# Redesigning a nanobody against the methyltransferase RsmG, step by step

The target is ribosomal RNA small subunit methyltransferase G (RsmG) from Pseudomonadota; the chain used may be a single domain of it.

Target sequence: MSNTENTLFEQGLQQGLQDLGLQLSSSQIAQLCQYAGLISKWNKVYNLTALRAQESILSHHLLDCLAVIAPLRNWAKEQGIQAPTILDVGSGAGLPGLVIAICQPDWQIHTIDTVGKKTAFMQQAAAQLQLKNTAVHHARVEELAKSIAQRFDLITSRAFSSLSDFLSLTTALLAPAGIWMAMKGKAPTPAEVAELEDLASGFHVKQVQALAVPQVQAERCLVWIEAKAP

Starting nanobody: QVQLVETGGGLVQAGGSLRLSCAASGNISDDDIMGWFRQAPGKQRELVAAIYYDGVAEYADSVKGRFTISRDNTKGSVYLQMNSLKPEDTAVYYCAAAKDLFFPDDYDYWGRGTQVTVSS

In silico complex, binder last:
């Protein structure tokens, strides 16, 4: 990115953080800018438009993910968990996983994707950003459940086609008293909620939380789901 | 399962216009990014235009100002209005949908393609 693009990007980021009421250190802000630069570099290799892609990276990806940080902090505080372990499924470029890792350096963030190029990017990004709190998995989520003992306090995804499939495929990875936080555009309909709550595995939609994402003119929400208690 | 079907291709003289349509069957997520790619014979597939759920659009430099992408989220459809067509716009045009635009293989669903031929 040029010096002018870096300055405009950082100014937009600072404004978005202010709008979210999110305070980050200067080093965390630098990490976010560097991360966006890495994403932009990979976009340029794959011949995407640079100027529009940067604006979309800021608003539709970075600020979209930053909008979950305050909700996550509130959840951890309410649960009394100082350093939760989180899994981001279908993480792609690392969204939201690597953003959470930057903002919460004492938390443990796992990301998983089936596509080798995406996990290679995430590993390179984590190394360049000097993140000490990440683990990147190149695997199917159902295979991960069989190969590791770790269970997660929270499982999230931004990239799922079916909420019911996301929940069903990840149930074995959820820690006792763990929770799902699904990132969605429009809130699920009452019929979709009823269908989820009718599944034999016993899911409960605890909350549908509306989000205001700075610089995005679309509906965004978080769907908080828990397993029903026996 | 999502299936994408393109329509609206054909033969047109240089300077003319075409409107491509892409209909999705199945559940396209509200968050999906939709777009158009094209591939000329012997060339690599290239992005033409992409559109986010909220209507924010991105265009390849070669088509900016001539092509307009739009979407109808109620129908899960995306459209490409192609004006001032040039012979170099001749290609098979593909509709695609994805969760993320950062990688060439991020598009999870592809249509079969529709031929656009621009004669001089």
């Amino acid at each position: 990115m040029s010096n002018t693009e870096n300055t405009l990007f950082e100014q937009g980021l600072q404004q978005g953080l202010q709008d979210l009421g999110l305070q980050l250190s200067s080093s965390q802000i630098a990490q976010l800018c560097q991360y966006a630069g890495l994403i932009s570099k990979w976009n340029k290799v794959y011949n995407l438009t640079a100027l529009r892609a940067q604006e979309s990276i800021l608003s539709h990806h970075l600020l979209d993910c930053l909008a979950v940080i305050a909700p996550l902090r509130n959840w951890a505080k309410e649960q009394g968990i100082q350093a939760p372990t989180i899994l981001d499924v279908g993480s792609g470029a690392g969204l939201p996983g690597l953003v959470i890792a930057i903002c919460q350096p004492d938390w443990q963030i796992h990301t998983i994707d089936t596509v080798g190029k995406k996990t290679a990017f995430m590993q390179q990004a984590a190394a360049q950003l000097q993140l000490k709190n990440t683990a990147v998995h190149h695997a199917r989520v159902e295979e991960l459940a069989k190969s590791i003992a770790q269970r997660f306090d929270l499982i999230t995804s931004r990239a799922f086609s079916s909420l019911s499939d996301f929940l069903s495929l990840t149930t074995a990875l959820l820690a006792p008293a763990g929770i799902w936080m699904a990132m969605k555009g429009k809130a699920p309909t009452p019929a979709e909620v009823a269908e989820l709550e009718d599944l034999a595995s016993g899911f409960h939609v605890k909350q549908v939380q509306a989000l205001a994402v700075p610089q995005v003119q679309a509906e965004r929400c978080l769907v908080w789901i828990e397993a029903k208690a026996p | 399962q999502v299936q994408l079907v393109e329509t609206g291709g054909g033969l047109v003289q240089a300077g003319g216009s075409l409107r491509l349509s892409c209909a999705a069957s199945g559940n396209i997520s509200d968050d999906d990014i939709m777009g158009w790619f094209r591939q000329a014979p012997g060339k690599q597939r290239e992005l033409v235009a992409a559109i986010y759920y909220d209507g924010v659009a991105e265009y390849a430099d070669s088509v900016k100002g001539r092509f307009t992408i739009s979407r109808d989220n109620t129908k899960g459809s995306v459209y490409l209005q192609m004006n001032s067509l040039k012979p170099e716009d001749t290609a098979v045009y593909y509709c695609a949908a994805a969760k993320d635009l950062f990688f060439p293989d991020d598009y999870d669903y592809w249509g079969r393609g529709t031929q656009v031929t621009v004669s001089s």

Structures and outcomes alike are computed, not measured: a model builds each interface, and the effect on binding is predicted by scoring it. Residues are numbered sequentially along each chain as shown.

## 1. D54F + F103Q

Carrying D54F + F103Q, the binder is probably weaker than the current lead, which at this point is the starting nanobody. In that lead, Asp54 in CDR2 hydrogen-bonds to the target's His60 and also touches Ala218. Phe103 in CDR3 sits among the target's Trp42, Ala93, Lys118 and Phe121. Neither new side chain is placed confidently, so the new contacts can't be read. A likely reason is that Gln103 is too polar for such an aromatic setting, but the two changes come together and the blame can't be divided. Neither is kept.

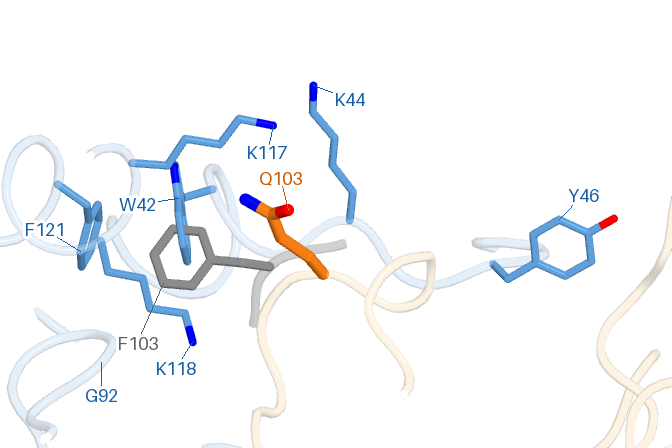
Close-up of F103Q, with the old side chain in gray, the new one in orange and target residues including Trp42, Lys118 and Phe121 in blue. Only one of the repeated predictions is pictured each time, with dashes for its possible hydrogen bonds; the discussion ignores those that don't recur across predictions.

## 2. D106L

For the D106L variant, binding to the target probably improves. Asp106, in CDR3, forms a salt bridge with the target's Lys118. Leu106 gives that up and instead lies against both Lys117 and Lys118. Lysine has a long greasy stretch below its charge, and leucine may be profiting from it; the gain suggests that this contact is worth more here than the lost charge pair. D106L is carried forward.

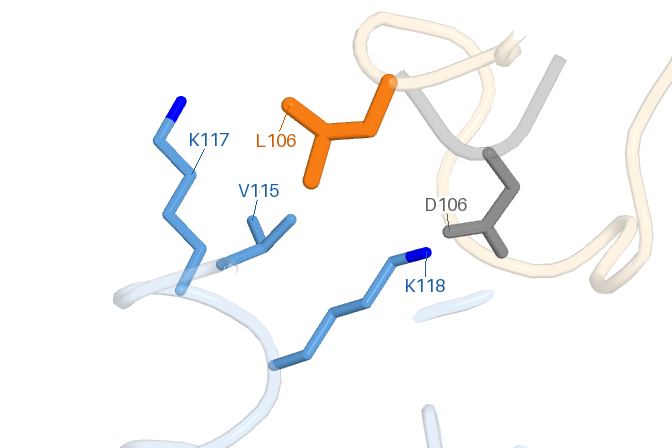
Close-up of D106L beside target residues Val115, Lys117 and Lys118.

## 3. E58L

As for E58L, the binder is predicted to end up binding better. Glu58, in CDR2, touches the target's Arg52 and hydrogen-bonds to Ser56. Leu58 loses the hydrogen bond but spreads over Leu48, Arg52, Ala53 and Ser56. Around it, the binder's Tyr52 gains a hydrogen bond to Ser56, and Asp61 gains a backbone-to-backbone one with Asn47. The simplest reading is that an apolar side chain suits a patch containing Leu48 and Ala53. The current lead now has D106L and E58L.

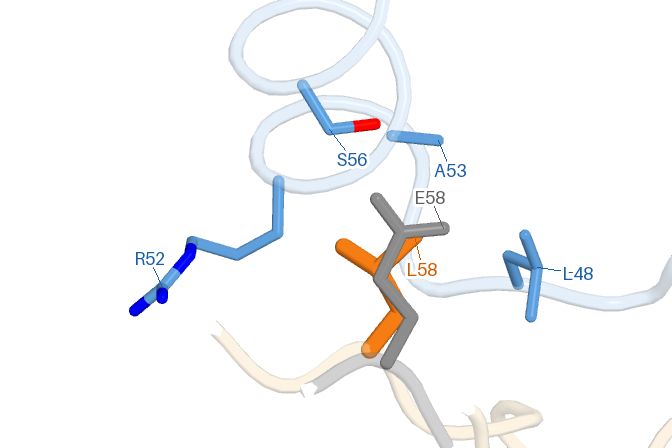
Close-up of E58L beside target residues Leu48, Arg52, Ala53 and Ser56.

## 4. A57S

Scoring A57S suggests essentially unchanged binding to the target. Ala57, next door in CDR2, only grazes the target's Arg52. With serine there, the binder's backbone at position 57 hydrogen-bonds to Arg52, so the new hydroxyl is not what makes the bond. Meanwhile Asp31 in CDR1 loses its contacts with the target's Gly185, including a hydrogen bond to that residue's backbone. Gain and loss may simply cancel. The lead keeps Ala57.

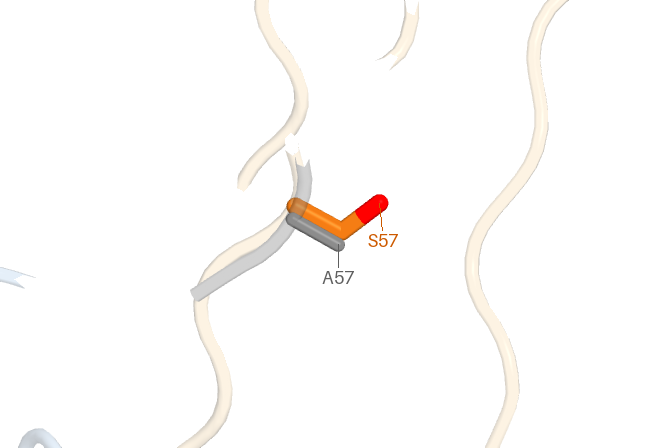
Close-up of A57S, with no target residue close enough to be drawn.

## 5. F102Y

The F102Y variant is predicted to bind the target worse. Phe102, in CDR3, nestles against the target's Ile39, Ile57, His61, Ala93 and Leu95. Tyr102 keeps most of these neighbors but loses Ile57, and Asp31 again loses its touch on Gly185. Tyrosine is phenylalanine plus a hydroxyl, and that polar group is probably unwelcome in a largely apolar pocket. Phe102 stays.

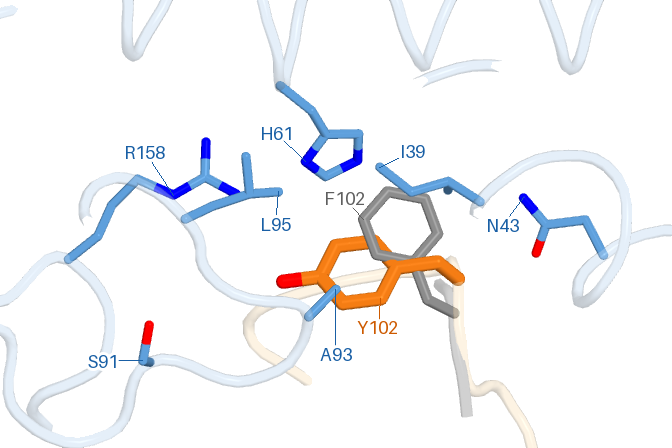
Close-up of F102Y beside target residues including Ile39, His61, Ala93 and Leu95.

## 6. L106Y

Change: L106Y. Predicted effect on the binder's hold on the target: neither tighter nor looser, to within the doubt of the scoring. Leu106 rests on the target's Val115, Lys117 and Lys118. Tyr106 keeps the first two and swaps its packing on Lys118 for a hydrogen bond from the binder's own backbone. Phe103 loses a contact with Gly92. Both side chains can offer an apolar face to this lysine-rich edge, which may be why they come out level. The lead keeps Leu106.

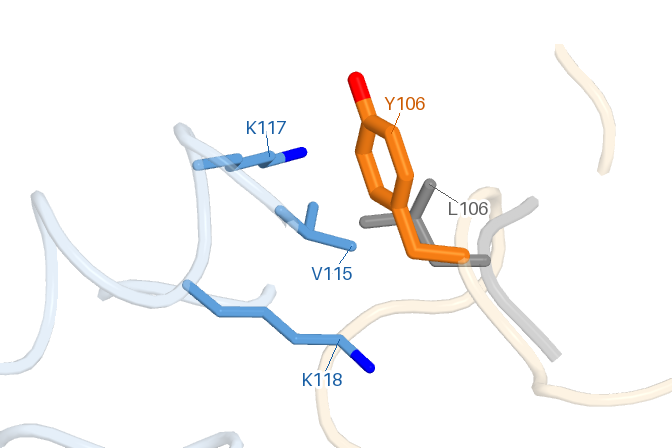
Close-up of L106Y beside target residues Val115, Lys117 and Lys118.

## 7. D30R + Y59S

Carrying D30R + Y59S, the binder is probably weaker than the current lead. Asp30, in CDR1, forms a salt bridge with the target's Lys186; Arg30 puts a second positive charge near that lysine. Tyr59, in CDR2, holds the target's Thr49 through backbone hydrogen bonds, and Ser59 has no steady contact at all. Two new polar contacts appear in CDR3, from Asp100 to the backbone of Ala93 and from Asp108 to Lys118, yet they don't rescue the design. Like charges repelling is a plausible part of the story, but the pair can't be separated. Neither change is kept.

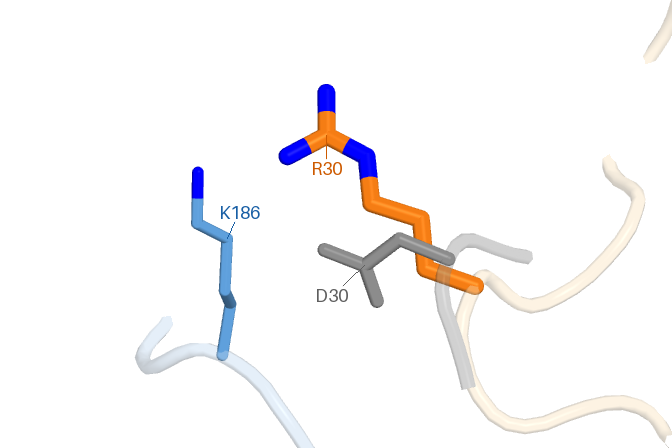
Close-up of D30R beside target residue Lys186.

## 8. I33T

For the I33T variant, binding to the target probably deteriorates. Ile33, in CDR1, makes only marginal contact with the target's His61, and Thr33 makes none. The visible losses are mostly elsewhere: Phe102 no longer touches Leu95, and Phe103 no longer touches Gly92. Ile33 may matter more as apolar support for the binder's own loops than as a contact, though the contacts alone don't prove it. Ile33 stays.

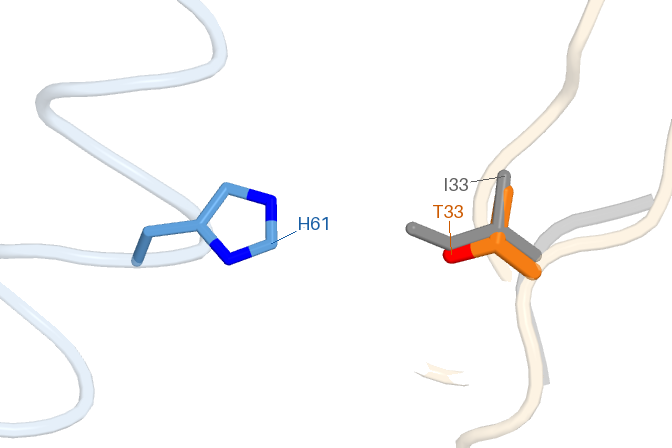
Close-up of I33T beside target residue His61.

## 9. L58I

As for L58I, the binder is predicted to end up binding worse. Leu58 covers the target's Leu48, Arg52, Ala53 and Ser56; Ile58 reaches only Leu48 and Ser56. Asp61 also loses a hydrogen bond to Thr49, and Asp31 and Phe103 each lose a glycine contact. Since both side chains are apolar and equal in size, the difference is probably one of shape. Leu58 stays.

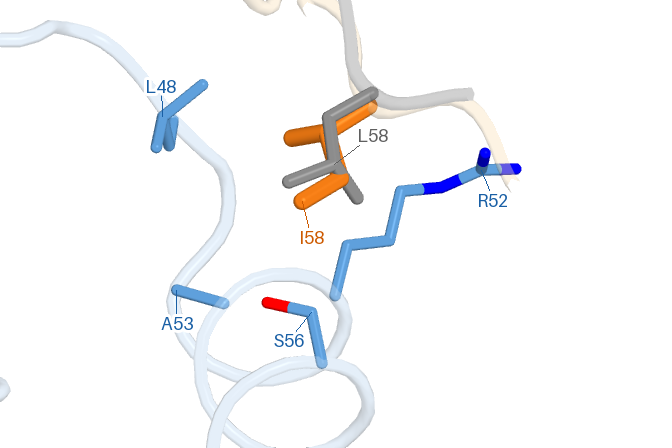
Close-up of L58I beside target residues Leu48, Arg52, Ala53 and Ser56.

## 10. A57Y

Scoring A57Y suggests much poorer binding to the target. Ala57 is the CDR2 residue that merely grazes Arg52, and serine there makes no real difference. Tyr57 can't be placed with confidence, so no contact explains the drop. Size is the likely culprit: a small side chain is tolerated, a bulky ring apparently is not. Ala57 stays.

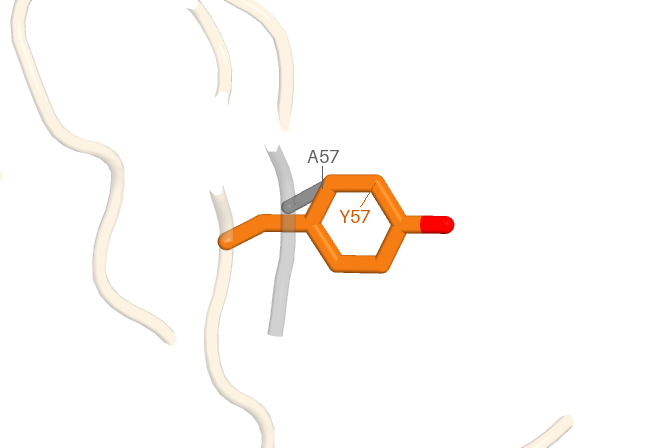
Close-up of A57Y, with no target residue close enough to be drawn.

## 11. F102L

The F102L variant is predicted to bind the target worse. In place of Phe102's broad contact with Ile39, Ile57, His61, Ala93 and Leu95, Leu102 makes only faint contact with the target's Asn43, Leu48 and Ser56. Leucine is apolar too, so greasiness alone doesn't seem to be enough; the pocket probably wants the larger, flat aromatic ring. Phe102 stays.

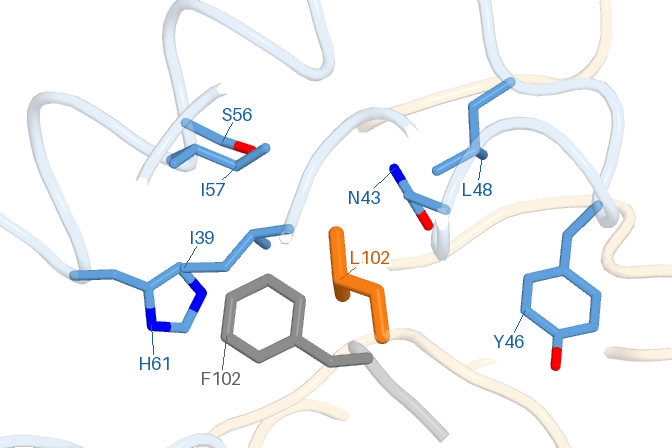
Close-up of F102L beside target residues including Ile39, Asn43, Ile57 and His61.

## 12. D31N + A98L

Change: D31N + A98L. Predicted effect on the binder's hold on the target: tighter. On its face this is odd. Asp31, in CDR1, has a salt bridge with the target's Arg220 and a hydrogen bond to the backbone of Gly185, and Asn31 has no steady contact. Position 98, at the start of CDR3, touches nothing on the target before or after. But neighboring Asp32 takes over the salt bridge with Arg220, Asp100 hydrogen-bonds to the backbone of Ala93, and the backbone of Phe103 bonds to Lys118. Those gains may outweigh the losses, though which change brings them is unknown. Both are carried forward, joining D106L and E58L.

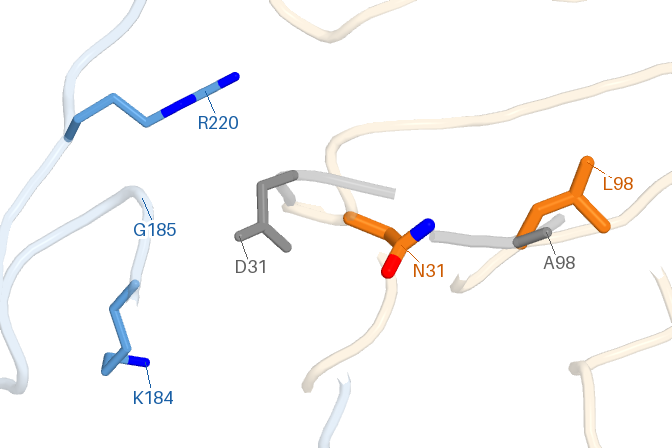
Close-up of D31N and A98L, with target residues Lys184, Gly185 and Arg220.

## 13. L58M

Carrying L58M, the binder is probably weaker than the current lead. Leu58 now rests on the target's Arg52 and Ser56. Met58 keeps Ser56, drops Arg52, and picks up Leu51 and Ala53. Nearby, the binder's Leu47 slides from Leu48 to Leu51, and backbone hydrogen bonds from Asp61 to Asn47 and from Phe102 to Trp42 disappear. Methionine is apolar but longer and floppier, which may unsettle the local fit. Leu58 stays.

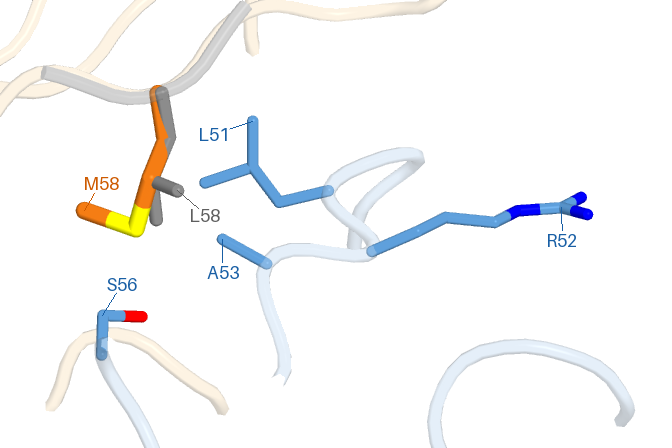
Close-up of L58M beside target residues Leu51, Arg52, Ala53 and Ser56.

## 14. F103W

For the F103W variant, binding to the target probably deteriorates. Trp103 keeps every contact Phe103 has: Trp42, Ala93, Lys118 and Phe121, plus the backbone hydrogen bond to Lys118. The one listed loss is the backbone hydrogen bond from Phe102 to Trp42. The contacts therefore explain little; perhaps the bulkier ring crowds the site slightly. Phe103 stays.

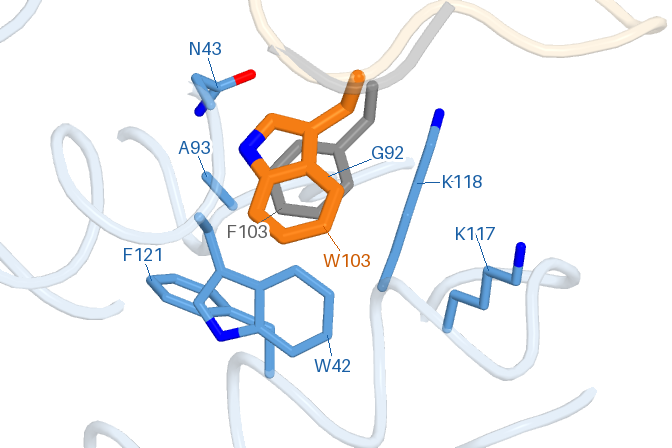
Close-up of F103W beside target residues including Trp42, Ala93, Lys118 and Phe121.

## 15. Y52F + F102L

As for Y52F + F102L, the binder is predicted to end up binding far worse. Tyr52, in CDR2, hydrogen-bonds to the target's Ser56 and His61; Phe52, lacking the hydroxyl, makes neither bond. Leu102 gives up Asn43 and Ile57 and the backbone bond to Trp42. Farther off, Asp30 loses its salt bridge with Lys186. F102L already looks harmful by itself in step 11, so how much Y52F adds stays open. Neither change is kept.

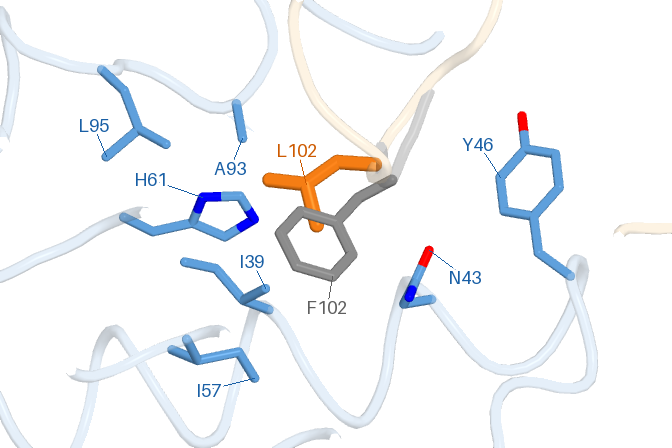
Close-up of F102L beside target residues including Ile39, Asn43, Ile57 and His61.

## 16. Y52A

Scoring Y52A suggests much poorer binding to the target. Tyr52 combines hydrogen bonds to Ser56 and His61 with packing on Ser56, His60 and His61. Alanine has neither ring nor hydroxyl to do this, which probably accounts for the drop, although Ala52 is not placed confidently. Tyr52 stays.

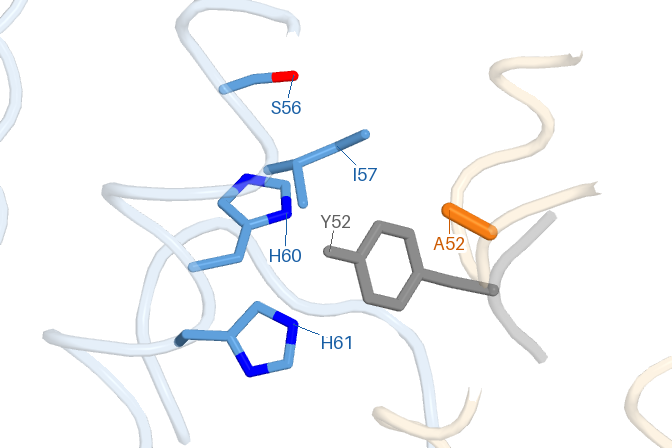
Close-up of Y52A beside target residues Ser56, Ile57, His60 and His61.

## 17. D30L

The D30L variant is predicted to bind the target far worse. Asp30's salt bridge with Lys186 vanishes, and Leu30 finds no steady contact in its place. An apolar side chain can't answer the lysine's charge, which is the likely reason. Asp30 stays.

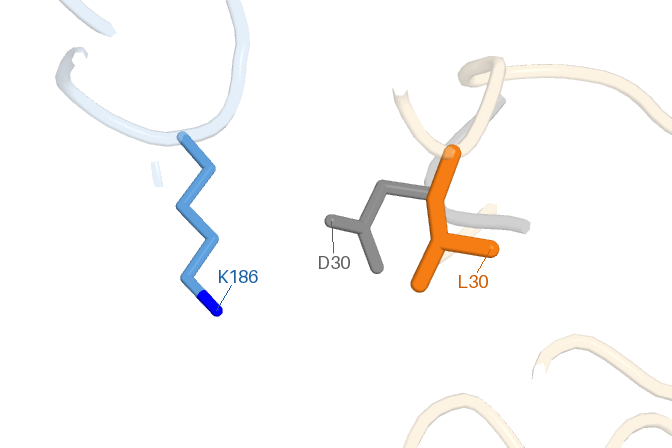
Close-up of D30L beside target residue Lys186.

## The best design

The best design is the lead from step 12, carrying D31N + E58L + A98L + D106L. It is predicted to bind far better than the starting nanobody, and its modelled interface is held with moderate confidence.

Final nanobody: QVQLVETGGGLVQAGGSLRLSCAASGNISDNDIMGWFRQAPGKQRELVAAIYYDGVALYADSVKGRFTISRDNTKGSVYLQMNSLKPEDTAVYYCAALKDLFFPDLYDYWGRGTQVTVSS

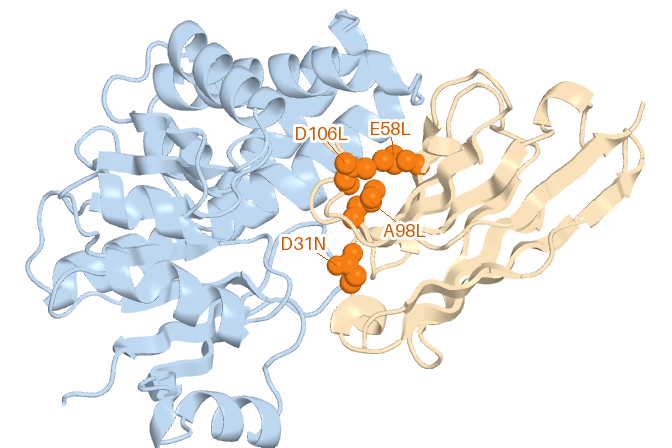
The whole final complex, with the target in pale blue, the binder in pale orange and the side chains that differ from the start as orange spheres.

## What this target wants from a binder

The predictions favor a CDR3 with two neighboring phenylalanines. Position 102 wants an aromatic ring without a hydroxyl, facing Ile39, Ile57 and His61: tyrosine and leucine both score worse. Position 103, near Trp42 and Phe121, also favors phenylalanine; tryptophan is worse, and glutamine fails in a pair that leaves its own share unclear.

In CDR2, Tyr52 looks central, offering a ring and hydrogen bonds to Ser56 and His61. Removing the whole side chain is very costly, while the hydroxyl's separate value is untested. Position 58 wants leucine specifically, since glutamate, isoleucine and methionine all fall short. Position 57 should stay small.

In CDR1, an acid at position 30 suits Lys186. Leucine there is very costly, and arginine does badly alongside Y59S. Ile33 is better left apolar than made into threonine.

Beside Lys117 and Lys118, an apolar residue at position 106 is favored over aspartate. Tyrosine matches leucine there, and Asp105 still pairs with Lys118 in the final model. D31N + A98L helps only as a tested pair, so neither half is a lesson by itself.

What to avoid, then, is polar or shrunken side chains in the aromatic pocket, bulk at position 57, and loss of the negative charge facing Lys186.